Biochemist: The target is bS16, a small ribosomal subunit protein from Lactobacillaceae.

Its sequence: MAVKIRLKRMGAKKRPFYRVVIADSRSPRDGRFIETVGTYNPISQPAEIKLDEEKILSWLGNGAQPSDTVRNLLSNAGILAKYNESKSGKKPAKKATTKEASAKKPTDKNTVAEIKAYLDAQGTAYTSSAKKADLLALV

The starting antibody Fv: VH: EVQLVESGAEVKKPGSSVKVSCKASGGTFSNDAISWVRQAPGQGLEWMGRIFPGHSITRYAQKFQGRVTITADESTSTAYMELSSLRSEDTAVYYCARRSSGYYTNDFAYWGQGTTVTVSS VL: QSALTQPASVSGSLGQSVTISCTGTSSNIGLYWYVSWYQQHPGKAPNLMIYDTNRASGVSNRFSGSKSGNTASLTISGLQAEDEADYYCSSYDDNFTPVFGGGTKLTVL

Predicted complex (target, then binder):
Amino acid sequence: MAVKIRLKRMGAKKRPFYRVVIADSRSPRDGRFIETVGTYNPISQPAEIKLDEEKILSWLGNGAQPSDTVRNLLSNAGILAKYNESKSGKKPAKKATTKEASAKKPTDKNTVAEIKAYLDAQGTAYTSSAKKADLLALV
Amino acid sequence: EVQLVESGAEVKKPGSSVKVSCKASGGTFSNDAISWVRQAPGQGLEWMGRIFPGHSITRYAQKFQGRVTITADESTSTAYMELSSLRSEDTAVYYCARRSSGYYTNDFAYWGQGTTVTVSS
Amino acid sequence: QSALTQPASVSGSLGQSVTISCTGTSSNIGLYWYVSWYQQHPGKAPNLMIYDTNRASGVSNRFSGSKSGNTASLTISGLQAEDEADYYCSSYDDNFTPVFGGGTKLTVL
């Protein structure tokens, strides 16, 4: 049975506040819910939105269906884009263990591995067969 | 009427693991979460995590992330909590708990009897 | 180091009233969150007394809960010997998960 991600209204009649909740698709609107995964205050200035992205992605992967309003919140927060990437089979490349990047540019006294690590941190492409001089030219 | 029955007391050595069971009856096992809460001697209550059995969706308190694993078996209506790399400070009573209404995640109306886990060398 | 602060102990005489406080922040007691209260006798599991504005099934109307700002209160009127126990408040943390106060030991004199 699929579950839904929807808003549960809190607060006074003219001052709505919402929880973003996971609920069974068959539950009444004011009925039982599984858990809270966010809060939304549309009338604060600026509007206050807090979303548990990791848990929401987990529920989306289990077939949870967001309501139209929740879908818009998730889209604006970038969560749907992230979900669609994981669904397409693209994995974020596991970053190598983060080494503290040197603040200084590499020189010819650095190893090829150190120069490549610097270029990787900068997002600069190079061929795997590049010589040290070629790598330093890209710095 | 919801009833939760836990497995018996355990004595463990540091560095080992413990797995406590919680058998539920008198309700629909898969339609709501089962939480685990522990209490060290003379200390307060500490929420460890929960599982939603119908989807095998888990949530863990940050303190226990990486050491706790919560699982469920729908065919036996049983939840399990496994805590690894035990230390003396993990000596506690471990409760399973289930909520009554589902409007509030902290309205645990149903509790197991508690499982005493003692970690000593 | 609970996110919810309770006094370590309170006391009252038979027949009197006591109030147990539970203080947190806007993120765990404030506008969005409701507070639950548990009673625990020695050697026993906690017993749900109050959730939000409701008494749990079978709980005496001598028990009531209230909230003002970032402070919730449990009031017990007409104190009886059986009320001597530990009391815990509960709410949510910043990760939307349950958190308990440190507990309050009630002594009935």

Where is the site?

Structural biologist: It spans strands, loops and a helix, mixing hydrophobic F17, F33, I34 and W59 with charged R19, E35 and K55. Target residues have no prefix; H: and L: mark the binder's heavy and light chains, each numbered sequentially. All structures and binding changes here are computed, not measured.

Biochemist: The first step is L:L31->G, at a CDR-L1 leucine resting on F17. Is that an improvement or a regression?

Structural biologist: A predicted regression, with no reliable placement of the binder. Glycine probably gives up the hydrophobic contact and may loosen the loop.

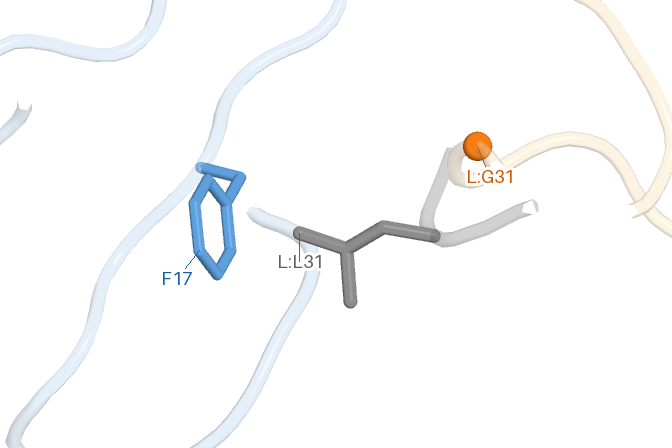
L:L31->G on the earlier pose near F17, with the old side chain gray, the new residue orange and the target blue. Dashes in these pictures mark polar contacts in a single prediction; only those that persist from model to model count as bonds in the text.

Biochemist: In CDR-H3, H:T105 lies against F33. Would you expect H:T105->D to help engagement?

Structural biologist: Yes, it should help greatly, and it becomes the baseline. The aspartate forms a salt bridge with R19, and the binder shifts, bringing H:R99 against F33 and giving H:Y103 a backbone hydrogen bond with K8. Pairing opposite charges likely drives the gain.

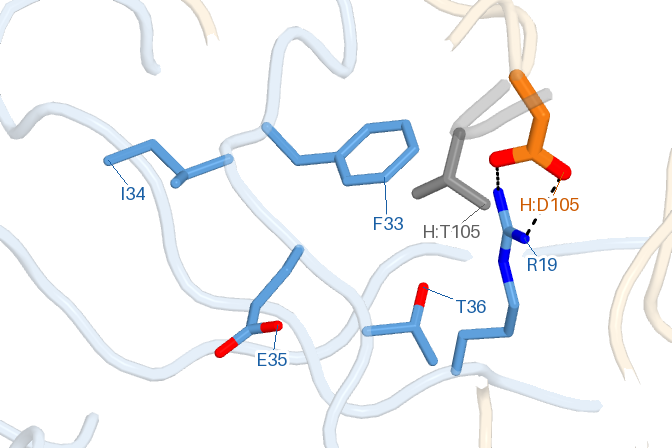
H:T105->D, shown with R19, F33, I34, E35 and T36.

Biochemist: Would H:D105->F, replacing that partner of R19, hurt the binder's grip?

Structural biologist: Yes, it is predicted to weaken binding. In a shifted pose, phenylalanine meets I34, E35 and W59, and its backbone hydrogen-bonds to that of I34. These contacts apparently cannot make up for the salt bridge, so aspartate stays.

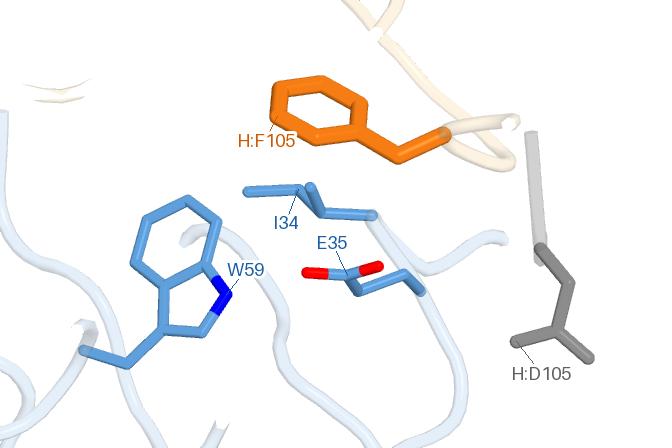
H:D105->F near I34, E35 and W59, with the old binder laid onto the new pose.

Biochemist: L:F96 in CDR-L3 lies across V37, G38, T39, K50 and D52. How does L:F96->Y change binding?

Structural biologist: It sharply erodes predicted binding, leaving the pose uncertain. The spot may be too snug, or too poorly suited to a polar group, to take the added hydroxyl.

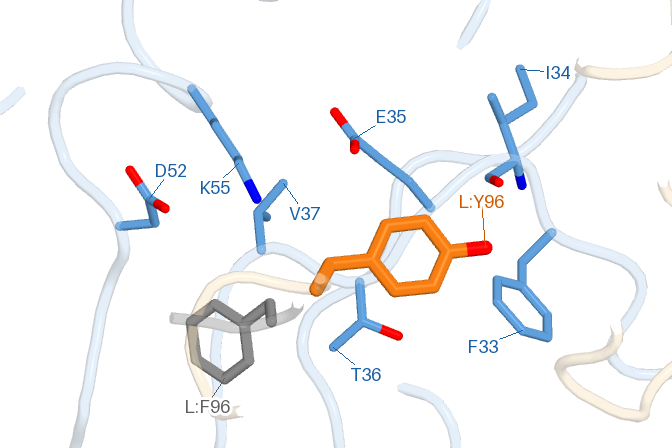
L:F96->Y on the earlier pose, with F33 through V37, D52 and K55.

Biochemist: H:F52 in CDR-H2 touches I34, E35 and W59. Following H:F52->L, how does the binder compare with the baseline?

Structural biologist: It is predicted to bind far worse. The pose moves, leucine reaches only I34, and H:R99 leaves F33. Spanning this patch seems to take a broad ring.

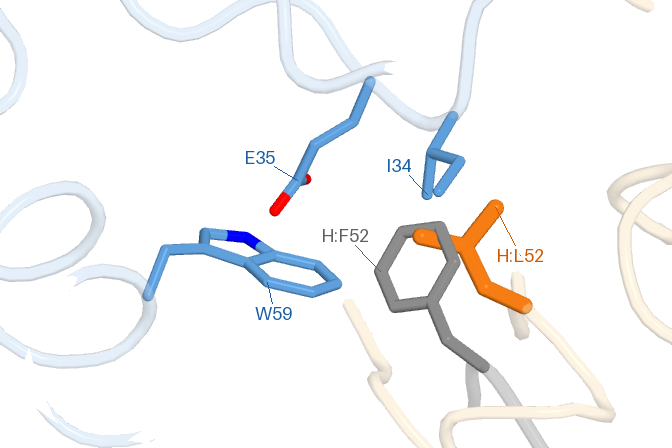
H:F52->L beside I34, E35 and W59.

Biochemist: Is H:F52->P, replacing the same ring, worse than the baseline?

Structural biologist: Yes, worse in the prediction. Proline makes no lasting contact; as the binder shifts, H:I57 trades W59 for E54, and H:R59 trades E35 for D52. Losing the ring is again the likely cost, though the contacts don't clearly explain why leucine suffers more.

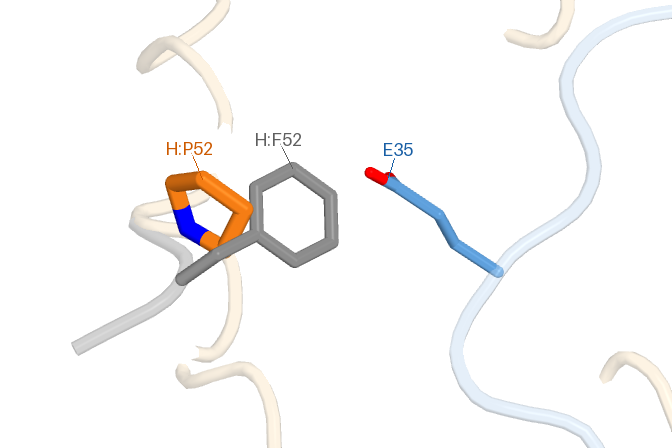
H:F52->P near E35, with the old binder laid onto the new pose.

Biochemist: Back at the ring lying over V37, G38 and K50, is L:F96->R an improvement or a regression?

Structural biologist: A large predicted regression, without a dependable pose. Arginine might seem a partner for D52, but K50 is close too. Together with tyrosine, it suggests this spot rejects longer, more polar side chains.

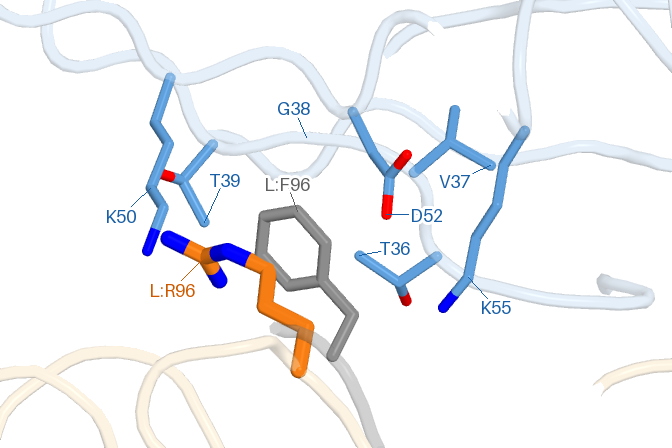
L:F96->R on the earlier pose, with T36 through T39, K50, D52 and K55.

Biochemist: H:Y103 in CDR-H3 touches K8 and G31, with a backbone hydrogen bond to K8. Would you expect H:Y103->A to help?

Structural biologist: No, modelled engagement seems unaffected. Alanine only grazes K8, D30 and G31, so the ring probably contributes little. The baseline keeps tyrosine.

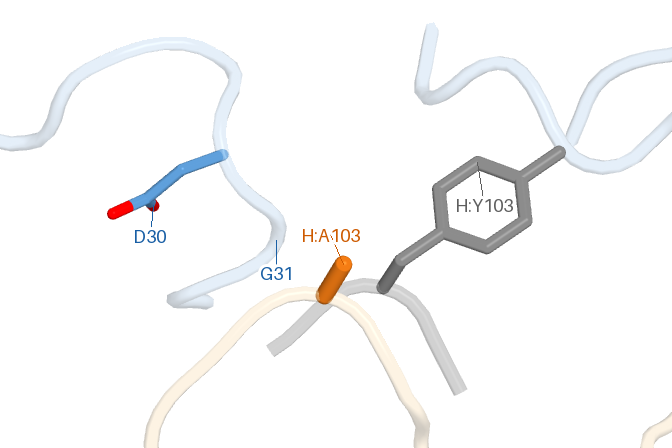
H:Y103->A near D30 and G31, with the old binder laid onto the new pose.

Biochemist: L:I29 in CDR-L1 has no consistent contact with the target. Would L:I29->V hurt the grip?

Structural biologist: No, binding is expected to hold steady. Valine also stays off the target, although H:I57 gains contact with I34. Trimming a carbon here seems harmless, but the substitution is not kept.

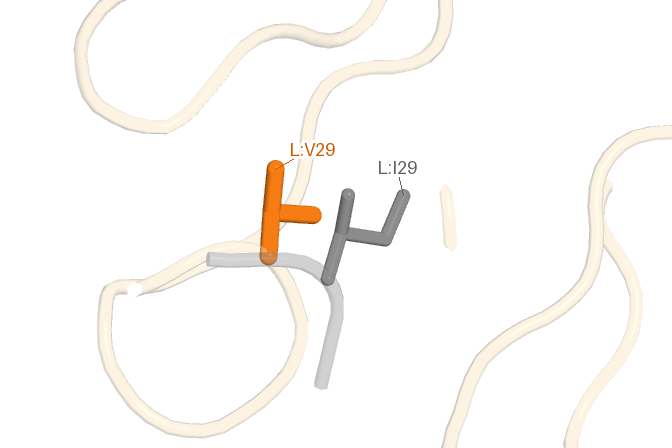
L:I29->V, with no target residue close enough to draw.

Biochemist: H:R99 in CDR-H3 leans on F33. Briefly, how does H:R99->K change binding?

Structural biologist: It erodes computed binding. Lysine still touches F33, and H:Y103 adds D30, so the contacts don't explain the loss. Perhaps arginine's flat guanidinium group suits this spot better than an amine.

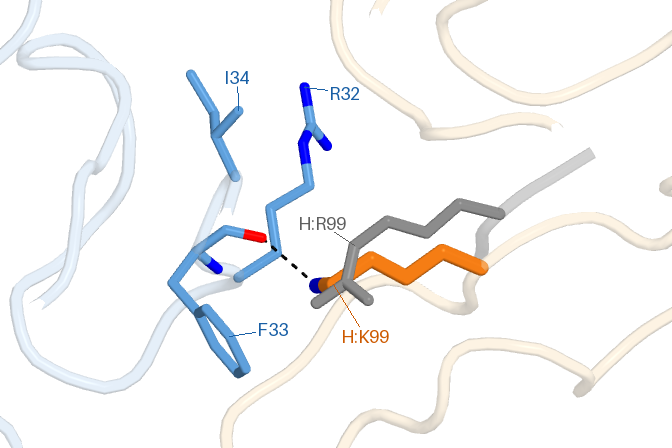
H:R99->K beside R32, F33 and I34.

Biochemist: L:P98 in CDR-L3 makes no lasting target contact. How does L:P98->V compare with the baseline?

Structural biologist: It is predicted to bind comparably, so proline stays. Valine doesn't engage the target either. Changes elsewhere may cancel out: H:R59 gains a salt bridge with D52, for example, while L:D94 loses its backbone hydrogen bond with K50.

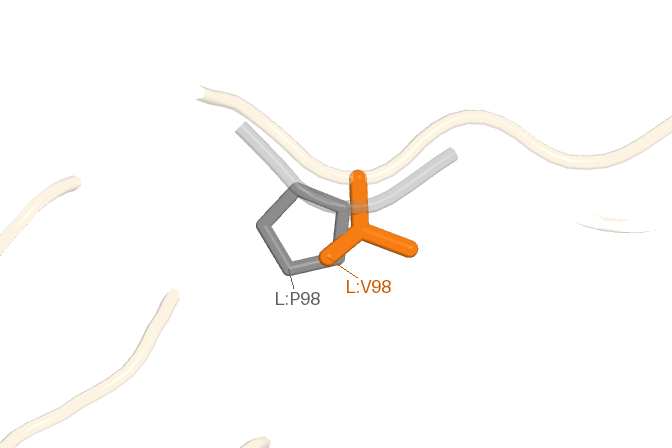
L:P98->V, with no target residue within drawing range.

Biochemist: L:W33 in CDR-L1 covers R19 and T36. Is L:W33->F worse at binding?

Structural biologist: No, the predictions are comparable. Phenylalanine covers the same residues, though H:R99 slips off F33. A smaller ring appears sufficient, but the baseline retains tryptophan.

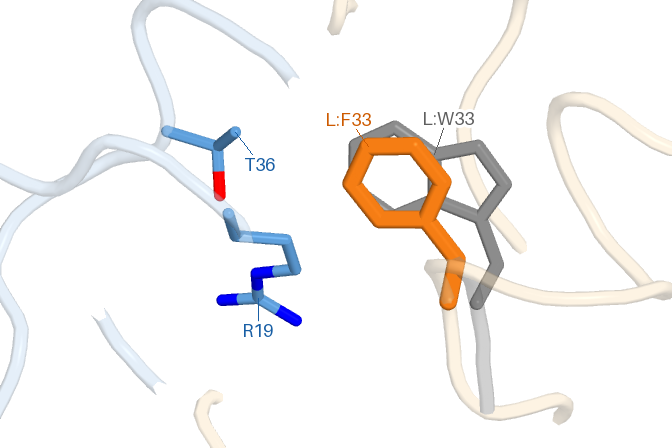
L:W33->F beside R19 and T36.

Biochemist: H:H55 in CDR-H2 touches I34 and W59 and has a backbone hydrogen bond with N62. Is H:H55->Y an improvement or a regression?

Structural biologist: A predicted improvement, and the new baseline. Tyrosine gives up the N62 bond but keeps I34 and W59 and reaches M1 and V3, probably burying more hydrophobic surface. CDR-H3 also adjusts, with H:G102 gaining a backbone hydrogen bond to F33 and H:Y103 losing its own to K8.

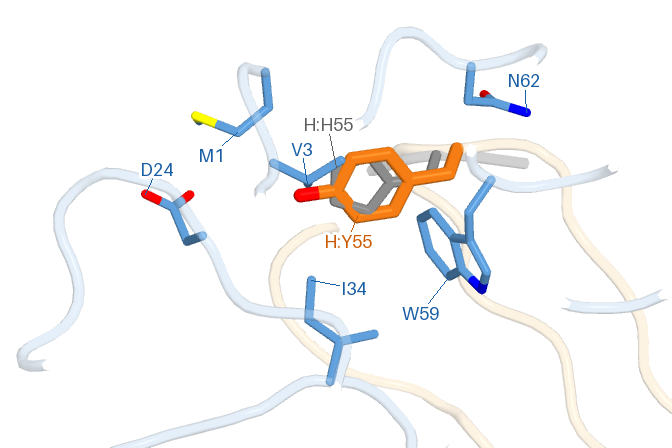
H:H55->Y among M1, V3, I34, W59 and N62.

Biochemist: With that tyrosine on M1, V3, I34 and W59, would you expect H:Y55->V to help?

Structural biologist: No, it is expected to hinder engagement severely. Valine keeps only W59, and contacts elsewhere go too, including H:R59's hydrogen bond with S58. Though hydrophobic, valine is presumably too short for this patch.

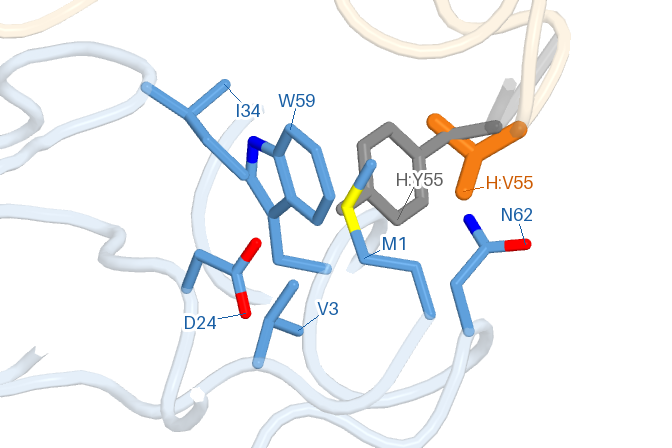
H:Y55->V among M1, V3, I34, W59 and N62.

Biochemist: L:Y34 in CDR-L1 sits against M10 and R19. Would L:Y34->W hurt the grip?

Structural biologist: No, it is predicted to improve it, and it joins the baseline. Tryptophan keeps both contacts and adds K8 and F33. Its larger ring likely suits the hydrophobic side chains and the long stems of the basic ones.

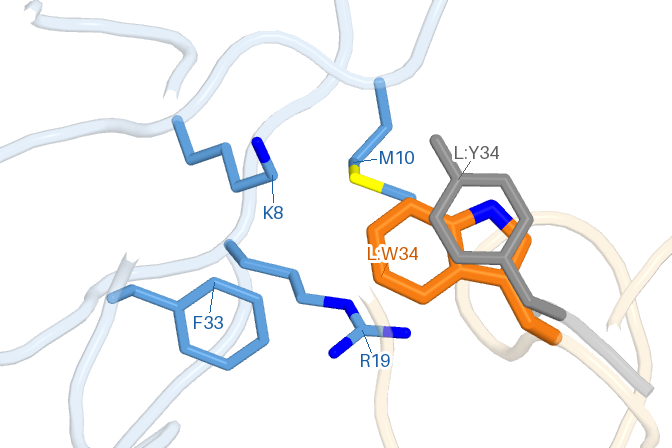
L:Y34->W with K8, M10, R19 and F33.

Biochemist: H:R59 in CDR-H2 forms a salt bridge with E35, hydrogen-bonds to S58 and touches K55. How does H:R59->Y change binding?

Structural biologist: It erodes predicted binding. Tyrosine hydrogen-bonds to E35 and W59 and rests against E35 and K55, but cannot pair charges. H:R50 also ends up near the similarly positive K55, and both effects may contribute.

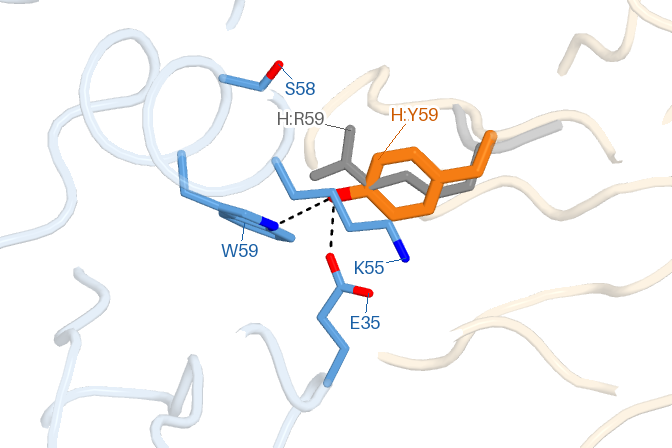
H:R59->Y with E35, K55, S58 and W59.

Biochemist: Which design is best overall?

Structural biologist: The one carrying H:T105->D, H:H55->Y and L:Y34->W. It is predicted to bind far better than the start, with a confidently modelled interface.

Its sequence: VH: EVQLVESGAEVKKPGSSVKVSCKASGGTFSNDAISWVRQAPGQGLEWMGRIFPGYSITRYAQKFQGRVTITADESTSTAYMELSSLRSEDTAVYYCARRSSGYYDNDFAYWGQGTTVTVSS VL: QSALTQPASVSGSLGQSVTISCTGTSSNIGLYWWVSWYQQHPGKAPNLMIYDTNRASGVSNRFSGSKSGNTASLTISGLQAEDEADYYCSSYDDNFTPVFGGGTKLTVL

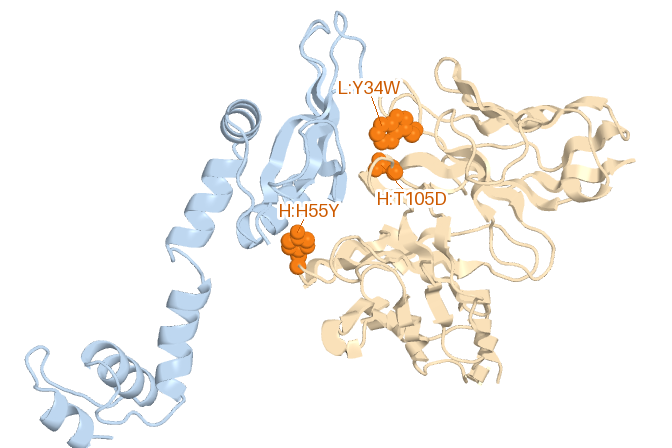
The final complex, with the target pale blue, the binder pale orange and side chains that differ from the start as orange spheres.

Biochemist: So what does this target want from a binder?

Structural biologist: The predictions favor well-fitted aromatic rings: H:F52 and H:Y55 over I34 and W59, with the tyrosine reaching M1 and V3; L:W34 across M10 and F33; and L:F96 over V37 and G38. They also favor two charge pairs, H:D105 with R19 and H:R59 with E35, along with H:R99 beside F33 and L:L31 on F17.

The substitutions tried at H:Y103, L:I29, L:W33 and L:P98 make little predicted difference. The predictions argue against trading the CDR-H2 rings for smaller aliphatic side chains, putting tyrosine or arginine at L:F96, stripping L:L31 to glycine, swapping H:R99 for lysine, or giving up either salt bridge for an aromatic ring.